# A nanobody against a DUF5017 domain-containing protein

The surface covered by this nanobody belongs to a DUF5017 domain-containing protein from Flavobacteriaceae. It is made mostly of loops, with a short run of residues contributed by strands, and it mixes prolines, phenylalanines and lysines. All structures and binding changes described here come from computation, and none has been measured in the lab.

Target sequence: MKNFNIKTLCVALVALGALSSCTKEDDTNLPPIVPAIYFEDFQTAVANTPFDFEGWTNFAQVGTKKWIENAYQGNGYAEFTPFNSGQASNVAWIVTPGINIDGAIKKRLTFDVAQHHVTDLANNKLEVFISTDYDGTNVTDATWTQASFTPPLVGSTNNYDFFKAGAISLANYSGTIYIGFKATGGTATAVSGAYMIDNVKIF

Starting nanobody: QVQLVESGGGLVQAGGSLRLSCAASGITFSASSMAWYRQDPGKQRALVARIEDGGKIDYDDSVKGRFTISRDNAKNTVHLQMNSLKPEDTAVYYCNAFDWSTIDEYWGQGTQVTVSS

Predicted complex (target, then binder):
């Protein structure tokens, strides 16, 4: 049974409501609001526990650090930190459930991103990948295509502040896709920065 | 149709100041993140400063303390006050808008800033 997420329905209703607010005397050229077809806000997160959201994968490719779920001031999010891992290299993934994007109006992926103590973007990084052949279990057996996004600017003054990552085009995809968030770091101070993600949406 | 129109660029001596302005039309400005990027010849555009629709601000480390981004939602404008300019700040500066109600991104045509020694 296809399970309509209440958050997806609420976004769709808001977008439809915005479209229906156009009036004859206020006929403007303002663009219509686009509803999301997928929305994960991580609001059920239990602070500082292993990332365990239904249908998502949590996988350590290099080293043993996996993603956690965390919460601050009532806001849940996903977090990767290699801090105190004791390992020179940590590479870990979280992967969405399969998402059928045929209903998407824009075919755009957005999410919010934050960082803490990131200084080396080459070796302490967050990357986003898209797959159409992931089987739900074997991350490294799938074909992953890298997508670009706007990372948070690094520096101490923006620690833990969530910024919108911009939009990733999904225009070349149809049917069911999987989104992979891959984080890289290690125990050394120069590469031990954390990344957080929130509000994963497809439009 | 969307327009982002930059102004305020020009030639200035090191240590001087410029104020860039970007006037936006055809977007839902209050639901848009606004940013300034710059591009050196032969390089990719680099984010200089952004101000999100909710007012959060982010600066590249190379400009912190010297540049200030601001927005006026009533006039649909974003500004970049550039103080203590250095020759390294010489670039084409681009206004950028991301409209979060439509999930669309827009760019201005750019304005040249040249800082002489």
């Amino acid at each position: 049974m296809k399970n309509f997420n209440i958050k997806t329905l609420c976004v769709a209703l808001v977008a439809l409501g915005a479209l229906s607010s156009c009036t004859k005397e206020d006929d403007t050229n303002l663009p219509p609001i686009v509803p999301a077809i997928y929305f994960e806000d991580f609001q059920t997160a239990v602070a500082n526990t292993p990332f365990d959201f239904e249908g998502w994968t949590n996988f350590a490719q290099v080293g043993t650090k996996k993603w956690i779920e965390n919460a601050y001031q009532g806001n849940g999010y996903a977090e990767f930190t290699p801090f105190n891992s004791g390992q020179a290299s940590n590479v870990a993934w979280i992967v969405t459930p399969g998402i059928n994007i045929d209903g998407a109006i824009k075919k755009r992926l957005t999410f919010d991103v934050a960082q803490h103590h990131v200084t080396d973007l080459a070796n302490n990084k967050l990357e986003v990948f898209i797959s159409t052949d992931y089987d739900g279990t074997n991350v490294t057996d799938a074909t992953w295509t890298q997508a670009s996004f706007t990372p948070p600017l690094v520096g101490s003054t923006n620690n833990y502040d969530f910024f919108k990552a911009g939009a990733i085009s999904l225009a070349n995809y149809s049917g069911t896709i999987y989104i992979g968030f891959k984080a890289t770091g290690g125990t050394a101070t120069a590469v031990s920065g954390a990344y957080m993600i929130d509000n994963v949406k497809i439009f | 149709q969307v327009q982002l129109v930059e102004s305020g660029g020009g030639l200035v001596q090191a240590g001087g100041s410029l104020r860039l302005s970007c006037a936006a039309s055809g977007i839902t400005f209050s639901a848009s993140s606004m940013a300034w990027y710059r591009q050196d010849p032969g390089k990719q555009r680099a984010l200089v400063a952004r101000i999100e629709d909710g007012g959060k601000i982010d600066y590249d480390d190379s400009v912190k303390g010297r540049f200030t981004i601001s927005r006026d939602n009533a006039k649909n404008t974003v500004h970049l006050q550039m103080n203590s300019l250095k020759p390294e700040d010489t670039a084409v500066y681009y206004c950028n808008a991301f409209d979060w109600s439509t999930i669309d991104e827009y760019w201005g045509q750019g304005t040249q800033v040249t800082v002489s020694s």

Numbering runs sequentially along each chain and follows no antibody scheme. At the start, the binder's CDR2 lies against target Phe163 and Lys164, while CDR3 spans target Pro31, Val34, Lys106, Arg108 and Phe203. Replaced residues are always the binder's, and the partners they touch are the target's. Each trial is compared with the baseline, the best design so far, and its replacements are dropped unless it becomes the new baseline.

## Across the CDR loops

Trial 1 is Ile27Asn/Glu52Tyr/Thr102Asn. Ile27 in CDR1 grazes Leu30, Glu52 in CDR2 packs on Phe163 and Lys164 and hydrogen-bonds to the latter's backbone, and Thr102 in CDR3 rests on Pro31. Once these replacements are in the sequence, predicted affinity is far lower. No reliable pose emerges, so the loss cannot be traced to a particular contact.

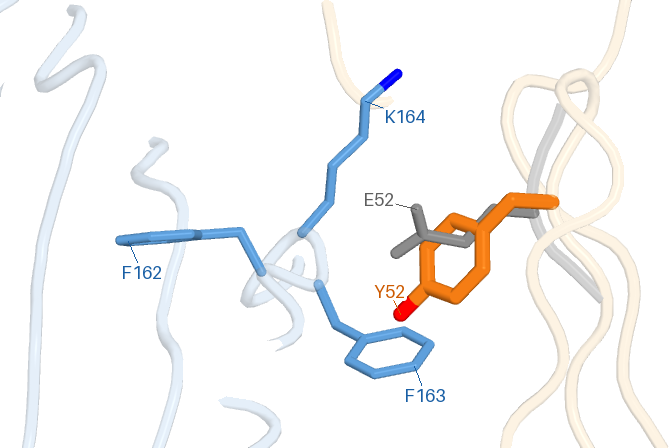
Glu52Tyr, overlaid on the baseline pose near Phe163 and Lys164, with the old side chain gray, the new one orange and target residues blue. These views use one predicted model apiece and draw its polar contacts as dashes; a bond that most other predictions lack is treated as absent in the text.

Trial 2 is Gly26Ala/Arg50Asn/Thr102Ile. Gly26 in CDR1 brushes Pro31, on which Thr102 packs. Arg50 in CDR2 lies on Phe163 and hydrogen-bonds to the backbone of Pro151 and Lys164. Predicted affinity stands below that of the baseline. Ala26 and Asn50 keep no steady contact, and Ile102 only skims Val34 and Lys106. Any of these losses may contribute.

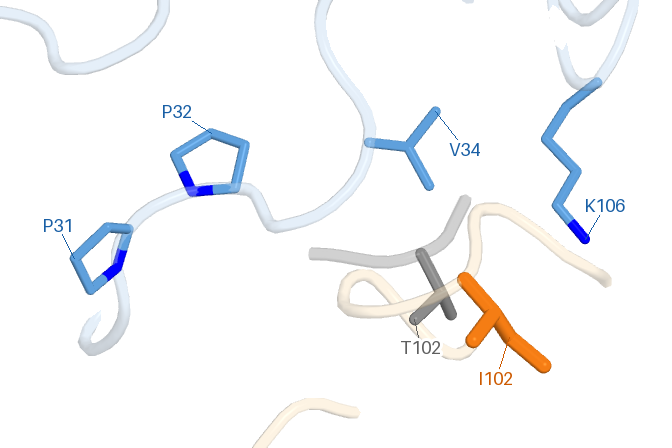
Thr102Ile beside target Pro31, Pro32, Val34 and Lys106.

Trial 3 is Ile103Trp, in CDR3, where the isoleucine packs on the strand residues Arg108 and Phe203. The change greatly loosens the binder's modelled hold, and no dependable pose remains. The site probably suits a compact aliphatic group and lacks room for an indole.

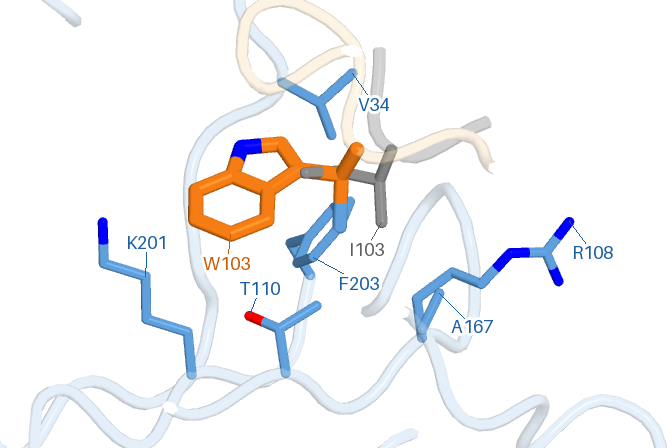
Ile103Trp near target Val34, Arg108 and Phe203.

## CDR2 and the loop bearing Phe163

Trial 4 is Ile57Val, at a CDR2 residue in slight contact with Asn158 and Phe163. Against the baseline, the variant has similar predicted affinity. Val57 still grazes Phe163, and binder Asp58 gains a hydrogen bond to Ser156. Valine keeps the branched, nonpolar character of isoleucine, which seems sufficient here.

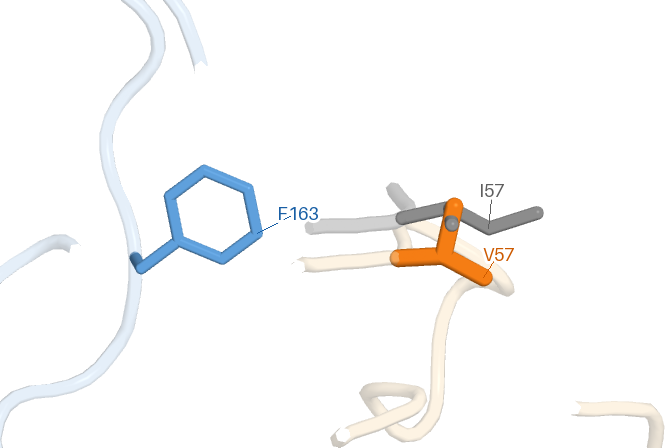
Ile57Val beside target Phe163.

Trial 5 is Lys56Leu. The CDR2 lysine packs on Phe163 and hydrogen-bonds to the backbone of Phe162. With leucine in place, predicted affinity is higher, and this variant becomes the baseline. Leu56 gives up the hydrogen bond and packs on Asp161 and Phe163. It plausibly covers the aromatic ring without the cost of restraining a long, charged chain.

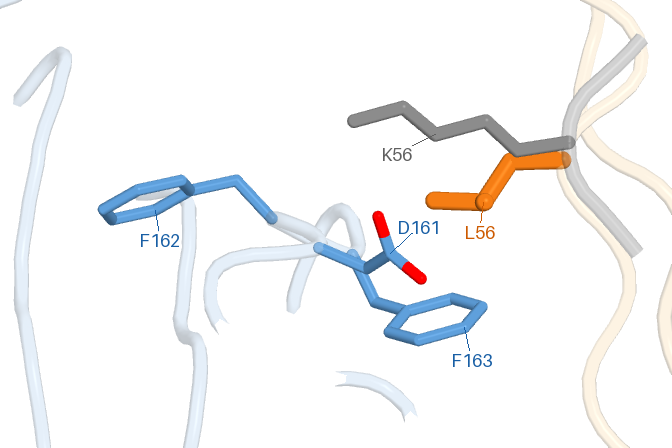
Lys56Leu against target Asp161, Phe162 and Phe163.

Trial 6 is Glu52Tyr alone, at the glutamate that packs on Phe163 and Lys164 and bonds to the Lys164 backbone. Predicted affinity stands about level with the baseline. Tyr52 keeps the packing without the hydrogen bond, and the pose shifts. Binder Leu47, in the framework, leaves Leu153, while binder Arg50 loses Pro151 and Phe163. The broad ring may make up for those losses. Tyrosine by itself therefore seems an unlikely explanation for trial 1.

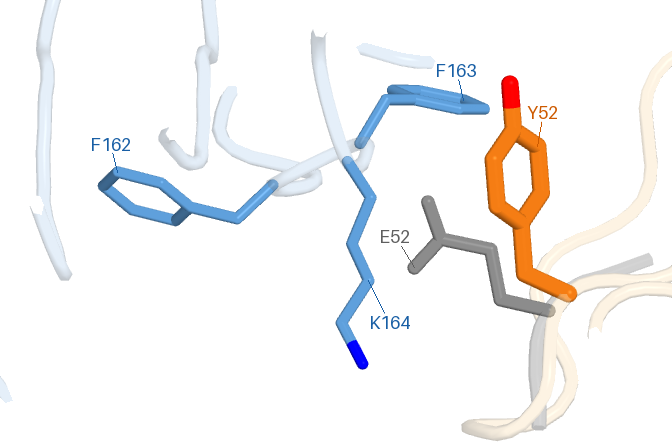
Glu52Tyr against target Phe162, Phe163 and Lys164.

Trial 7 is Arg50Thr/Asp58Glu/Ser101Gly. Arg50 holds Pro151, Phe163 and Lys164, and Asp58 in CDR2 packs on Leu153 and Phe163 and bonds to the Leu153 backbone. Ser101 in CDR3 shares a backbone hydrogen bond with Val34. The modelled hold becomes looser. Thr50 has no steady partner, and Glu58 keeps only the packing. Gly101 preserves its backbone bond, and binder Ile103 gains Val34 and Lys106. The lost CDR2 hydrogen bonds are a possible cause, as is glycine's flexibility.

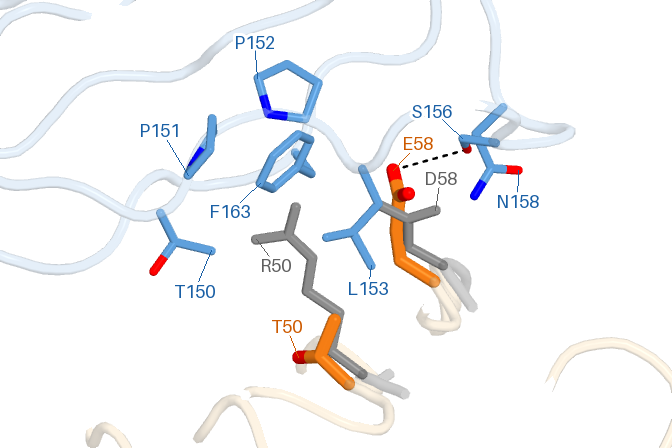
Asp58Glu and Arg50Thr near target Pro151, Leu153 and Phe163.

Trial 8 is Ser33Ala/Leu56Phe/Ser101Asn. Ser33 in CDR1 lightly touches Lys164, Leu56 lies on Asp161 and Phe163, and Ser101 pairs with the Val34 backbone. The variant's predicted affinity is far lower than the baseline's. Ala33 has no lasting contact, and Phe56 merely grazes Phe162 and Phe163. Asn101 keeps the pairing and adds packing on Ile33. Binder Arg50 loses its bond to Lys164 and Glu52 its packing there, which suggests that CDR2 is unseated, though by which replacement is unclear.

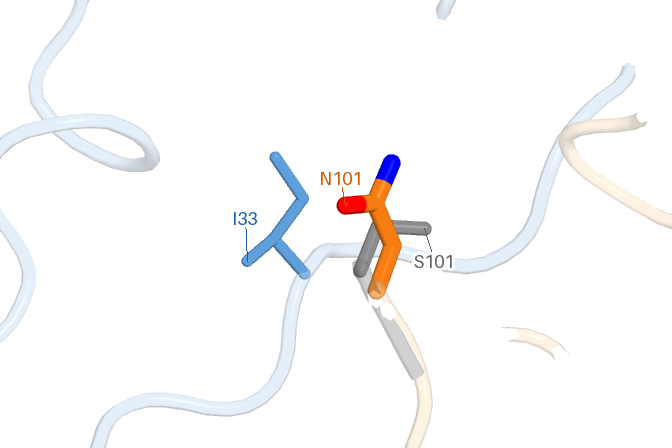
Ser101Asn beside target Ile33.

Trial 9 is Glu52Leu, again at the residue that meets both Phe163 and Lys164. Once leucine is in the sequence, predicted affinity falls steeply. Leu52 packs only on Phe163, and binder Arg50 loses its bond to the Lys164 backbone. Glutamate and tyrosine both engage Lys164, so this position appears to need contact with the lysine as well as the ring.

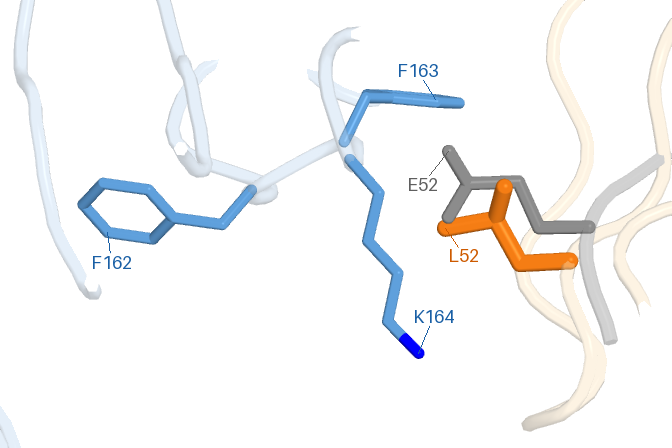
Glu52Leu near target Phe162, Phe163 and Lys164.

Trial 10 is Arg50Asn/Glu52Tyr/Gly54Ser, all in CDR2. Arg50 and Glu52 both engage Phe163 and Lys164, Arg50 also bonds to Pro151, and Gly54 has no steady partner. Predicted affinity stands above that of the baseline, and all three replacements are carried forward.

Tyr52 packs on Phe163 and Lys164, while Asn50 and Ser54 make no lasting contact. The pose shifts, so that binder Leu47 leaves Leu153 and binder Asp58 loses Phe163 and its bond to Leu153. In CDR3, Ser101 gains Ile33 and Ile103 gains Lys106. Since tyrosine alone is neutral and Asn50 also appears in the weaker trial 2, the benefit may depend on the combination. A shorter residue at 50 might suit the pose that tyrosine favors.

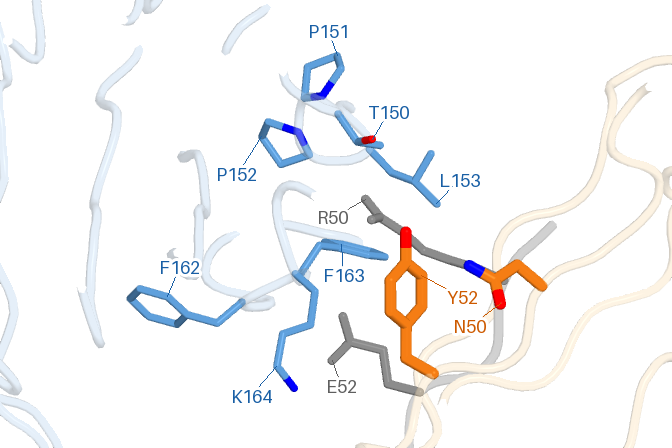
Glu52Tyr and Arg50Asn near target Pro151, Leu153, Phe163 and Lys164.

## CDR3 and the flank of CDR2

Trial 11 is Phe98Leu, at a CDR3 ring that packs on Ala167. The modelled hold becomes much looser. Leu98 only brushes Gly166 and Ala167, and binder Ser101 and Ile103 lose Ile33 and Lys106, respectively. Glycine and alanine offer a shallow surface, which a flat ring probably covers better while also bracing CDR3.

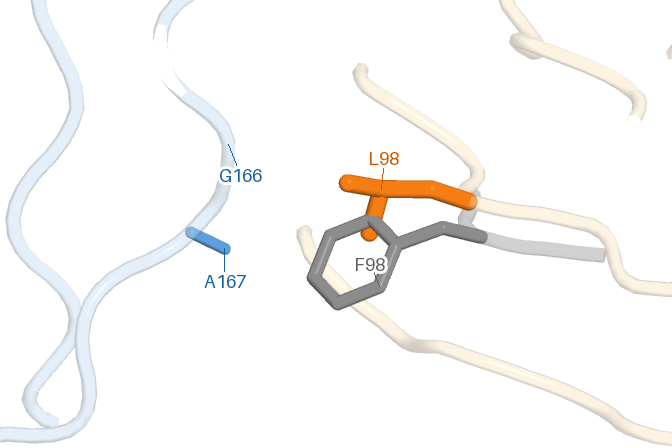
Phe98Leu over target Gly166 and Ala167.

Trial 12 is Ser101Asp. The serine now packs on Ile33 besides pairing with the Val34 backbone. Compared with the baseline, the variant has far lower predicted affinity. Asp101 retains both interactions, so the contacts do not explain the drop. Placing a carboxylate against nonpolar residues may carry a desolvation cost.

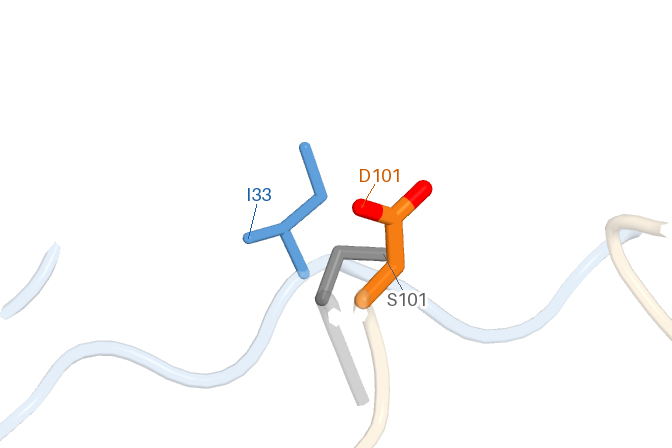
Ser101Asp beside target Ile33.

Trial 13 is Ile57Thr, at a residue that in this pose just reaches Leu153. With threonine in the sequence, predicted affinity is far lower. Thr57 has no steady contact, and its binder neighbor Leu56 loses Asp161. Valine, of nearly the same shape, was tolerated on the starting design, so the hydroxyl may disturb nonpolar packing that supports CDR2.

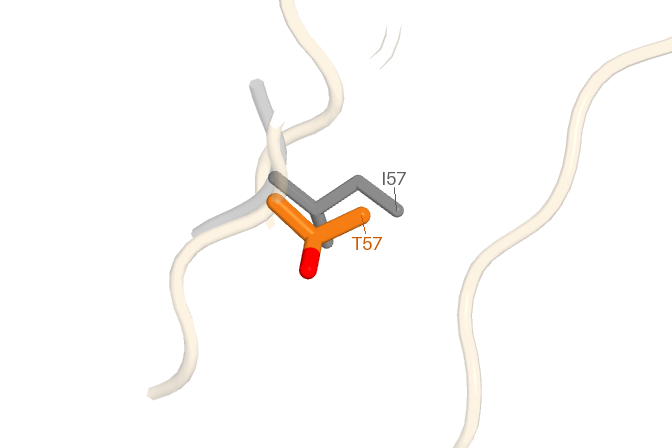
Ile57Thr, with no target residue close enough to be drawn.

Trial 14 is Gly26Asp/Ile57Leu/Ser101Asn. Gly26 skims Asn29, Leu30 and Pro31, Ile57 grazes Leu153, and Ser101 holds Ile33 and Val34. Predicted affinity stands far below that of the baseline. The pose shifts, Asp26 and Leu57 lack steady partners, and Asn101 only brushes Pro31 through Val34, without the backbone bond. Binder Leu56, Trp100 and Thr102 lose Asp161, Gly166 and Pro31, respectively. The disruption is widespread and cannot be assigned to one replacement.

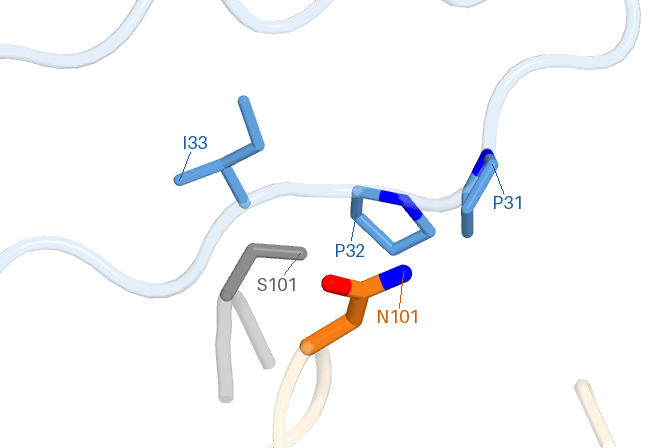
Ser101Asn near target Pro31, Pro32 and Ile33.

## The core and rim of the interface

Trial 15 is Tyr52Ser/Leu56Tyr/Ile103Thr. Tyr52 covers Phe163 and Lys164, Leu56 covers Asp161 and Phe163, and Ile103 packs on Lys106, Arg108 and Phe203. The modelled hold loosens greatly, and no trustworthy pose is found. Each replacement alters the size and polarity of a packing residue, so any of them could be responsible.

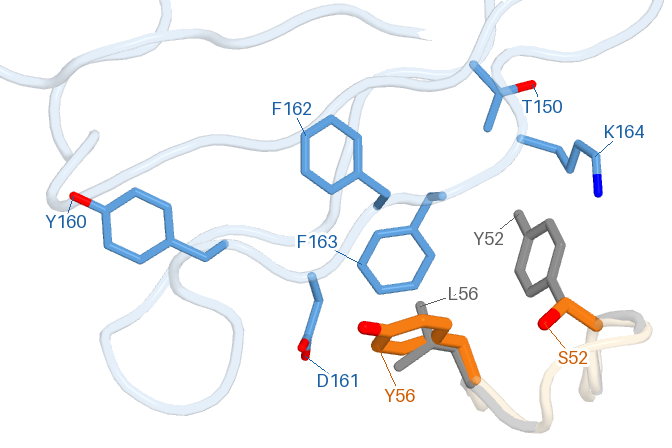
Leu56Tyr and Tyr52Ser, overlaid on the baseline pose near target Asp161, Phe163 and Lys164.

Trial 16 is Tyr106Ile, at a binder CDR3 residue that only grazes Pro31. The variant's predicted affinity is far lower than the baseline's. Ile106 makes no steady contact, and binder Ser101 loses Ile33. So faint an original contact hardly explains the drop, and the tyrosine may instead help to shape CDR3.

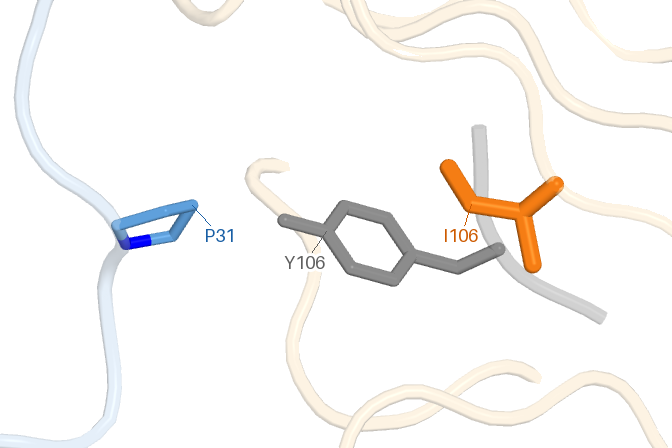
Tyr106Ile near target Pro31.

Trial 17 is Asp58Gly, where the aspartate packs on Leu153. Once glycine is in the sequence, predicted affinity is far lower. Gly58 scarcely reaches Leu153 and the pose shifts, with binder Leu56, Ser101 and Thr102 losing Asp161, Ile33 and Pro31, respectively. Removing the side chain probably takes away a support and makes CDR2 more flexible, with effects that extend to CDR3.

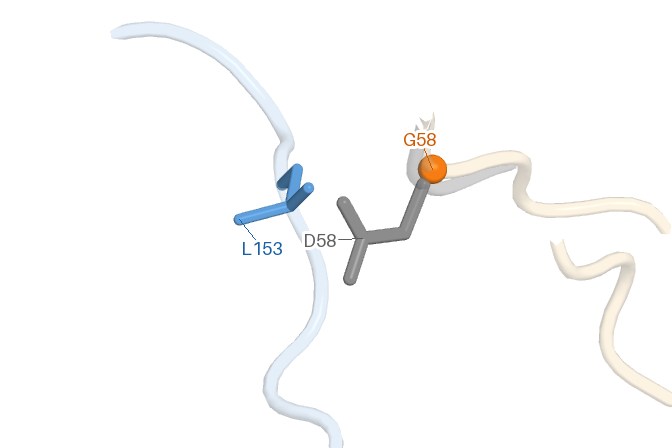
Asp58Gly beside target Leu153, with the baseline binder overlaid on the variant's pose.

Trial 18 is Gly26Ala/Thr102Lys/Ile103Arg. Gly26 lightly touches Asn29 through Pro31, Thr102 rests on Pro31, and Ile103 lies on Lys106, Arg108 and Phe203. Predicted affinity stands far below that of the baseline, and the complex has no credible pose. Repulsion between the new positive charges and target Lys106 and Arg108 is plausible, although no replacement is isolated.

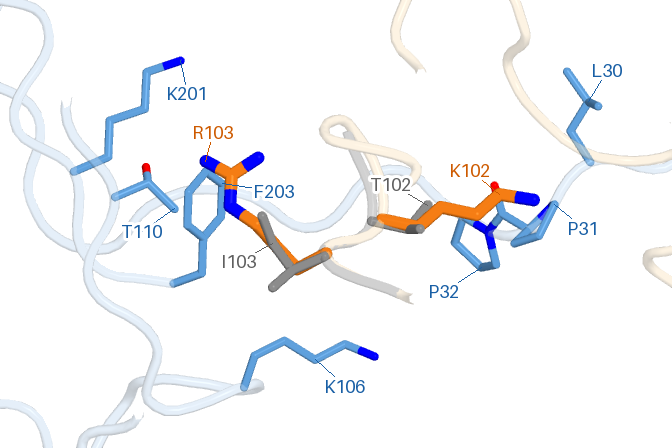
Ile103Arg and Thr102Lys, overlaid on the baseline pose near target Pro31, Lys106 and Phe203.

## The assembled interface

The best design overall is that of trial 10, which carries Arg50Asn/Glu52Tyr/Gly54Ser/Lys56Leu. Its predicted affinity is far higher than that of the starting nanobody, and its interface is modelled with confidence.

Final nanobody: QVQLVESGGGLVQAGGSLRLSCAASGITFSASSMAWYRQDPGKQRALVANIYDSGLIDYDDSVKGRFTISRDNAKNTVHLQMNSLKPEDTAVYYCNAFDWSTIDEYWGQGTQVTVSS

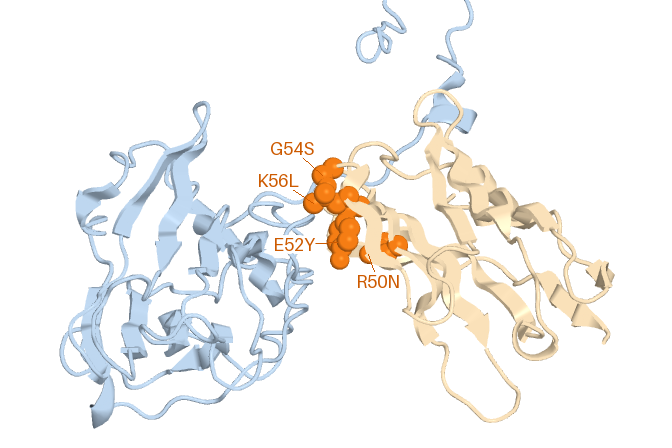
The final complex, with the target pale blue, the binder pale orange and the side chains that differ from the start as orange spheres.

## What the target wants

Around target Phe163, the predictions favor leucine at binder position 56 and a residue at 52 that also engages Lys164, with tyrosine doing best in the company of Asn50 and Ser54. Behind these, position 57 appears to need isoleucine or valine, and 58 a side chain that rests on Leu153.

In CDR3 they favor an aromatic ring at 98 over Ala167, a small neutral serine at 101 along Ile33 and Val34, and compact isoleucine at 103 against Lys106, Arg108 and Phe203. Thr102 rests on Pro31, though it is never replaced alone. Binder Trp100 packs on Thr110, Lys164 and Gly166, and binder Asp53 and Asp104 form salt bridges with Lys164 and Lys106, respectively, but these three positions are untested.

The predictions disfavor leucine at binder positions 52 and 98, glycine at 58, a negative charge at 101, and great bulk or possibly positive charge at 103. They also caution against treating lightly contacting residues such as binder Ile57 and Tyr106 as free to change, since these may hold the contacting loops in place.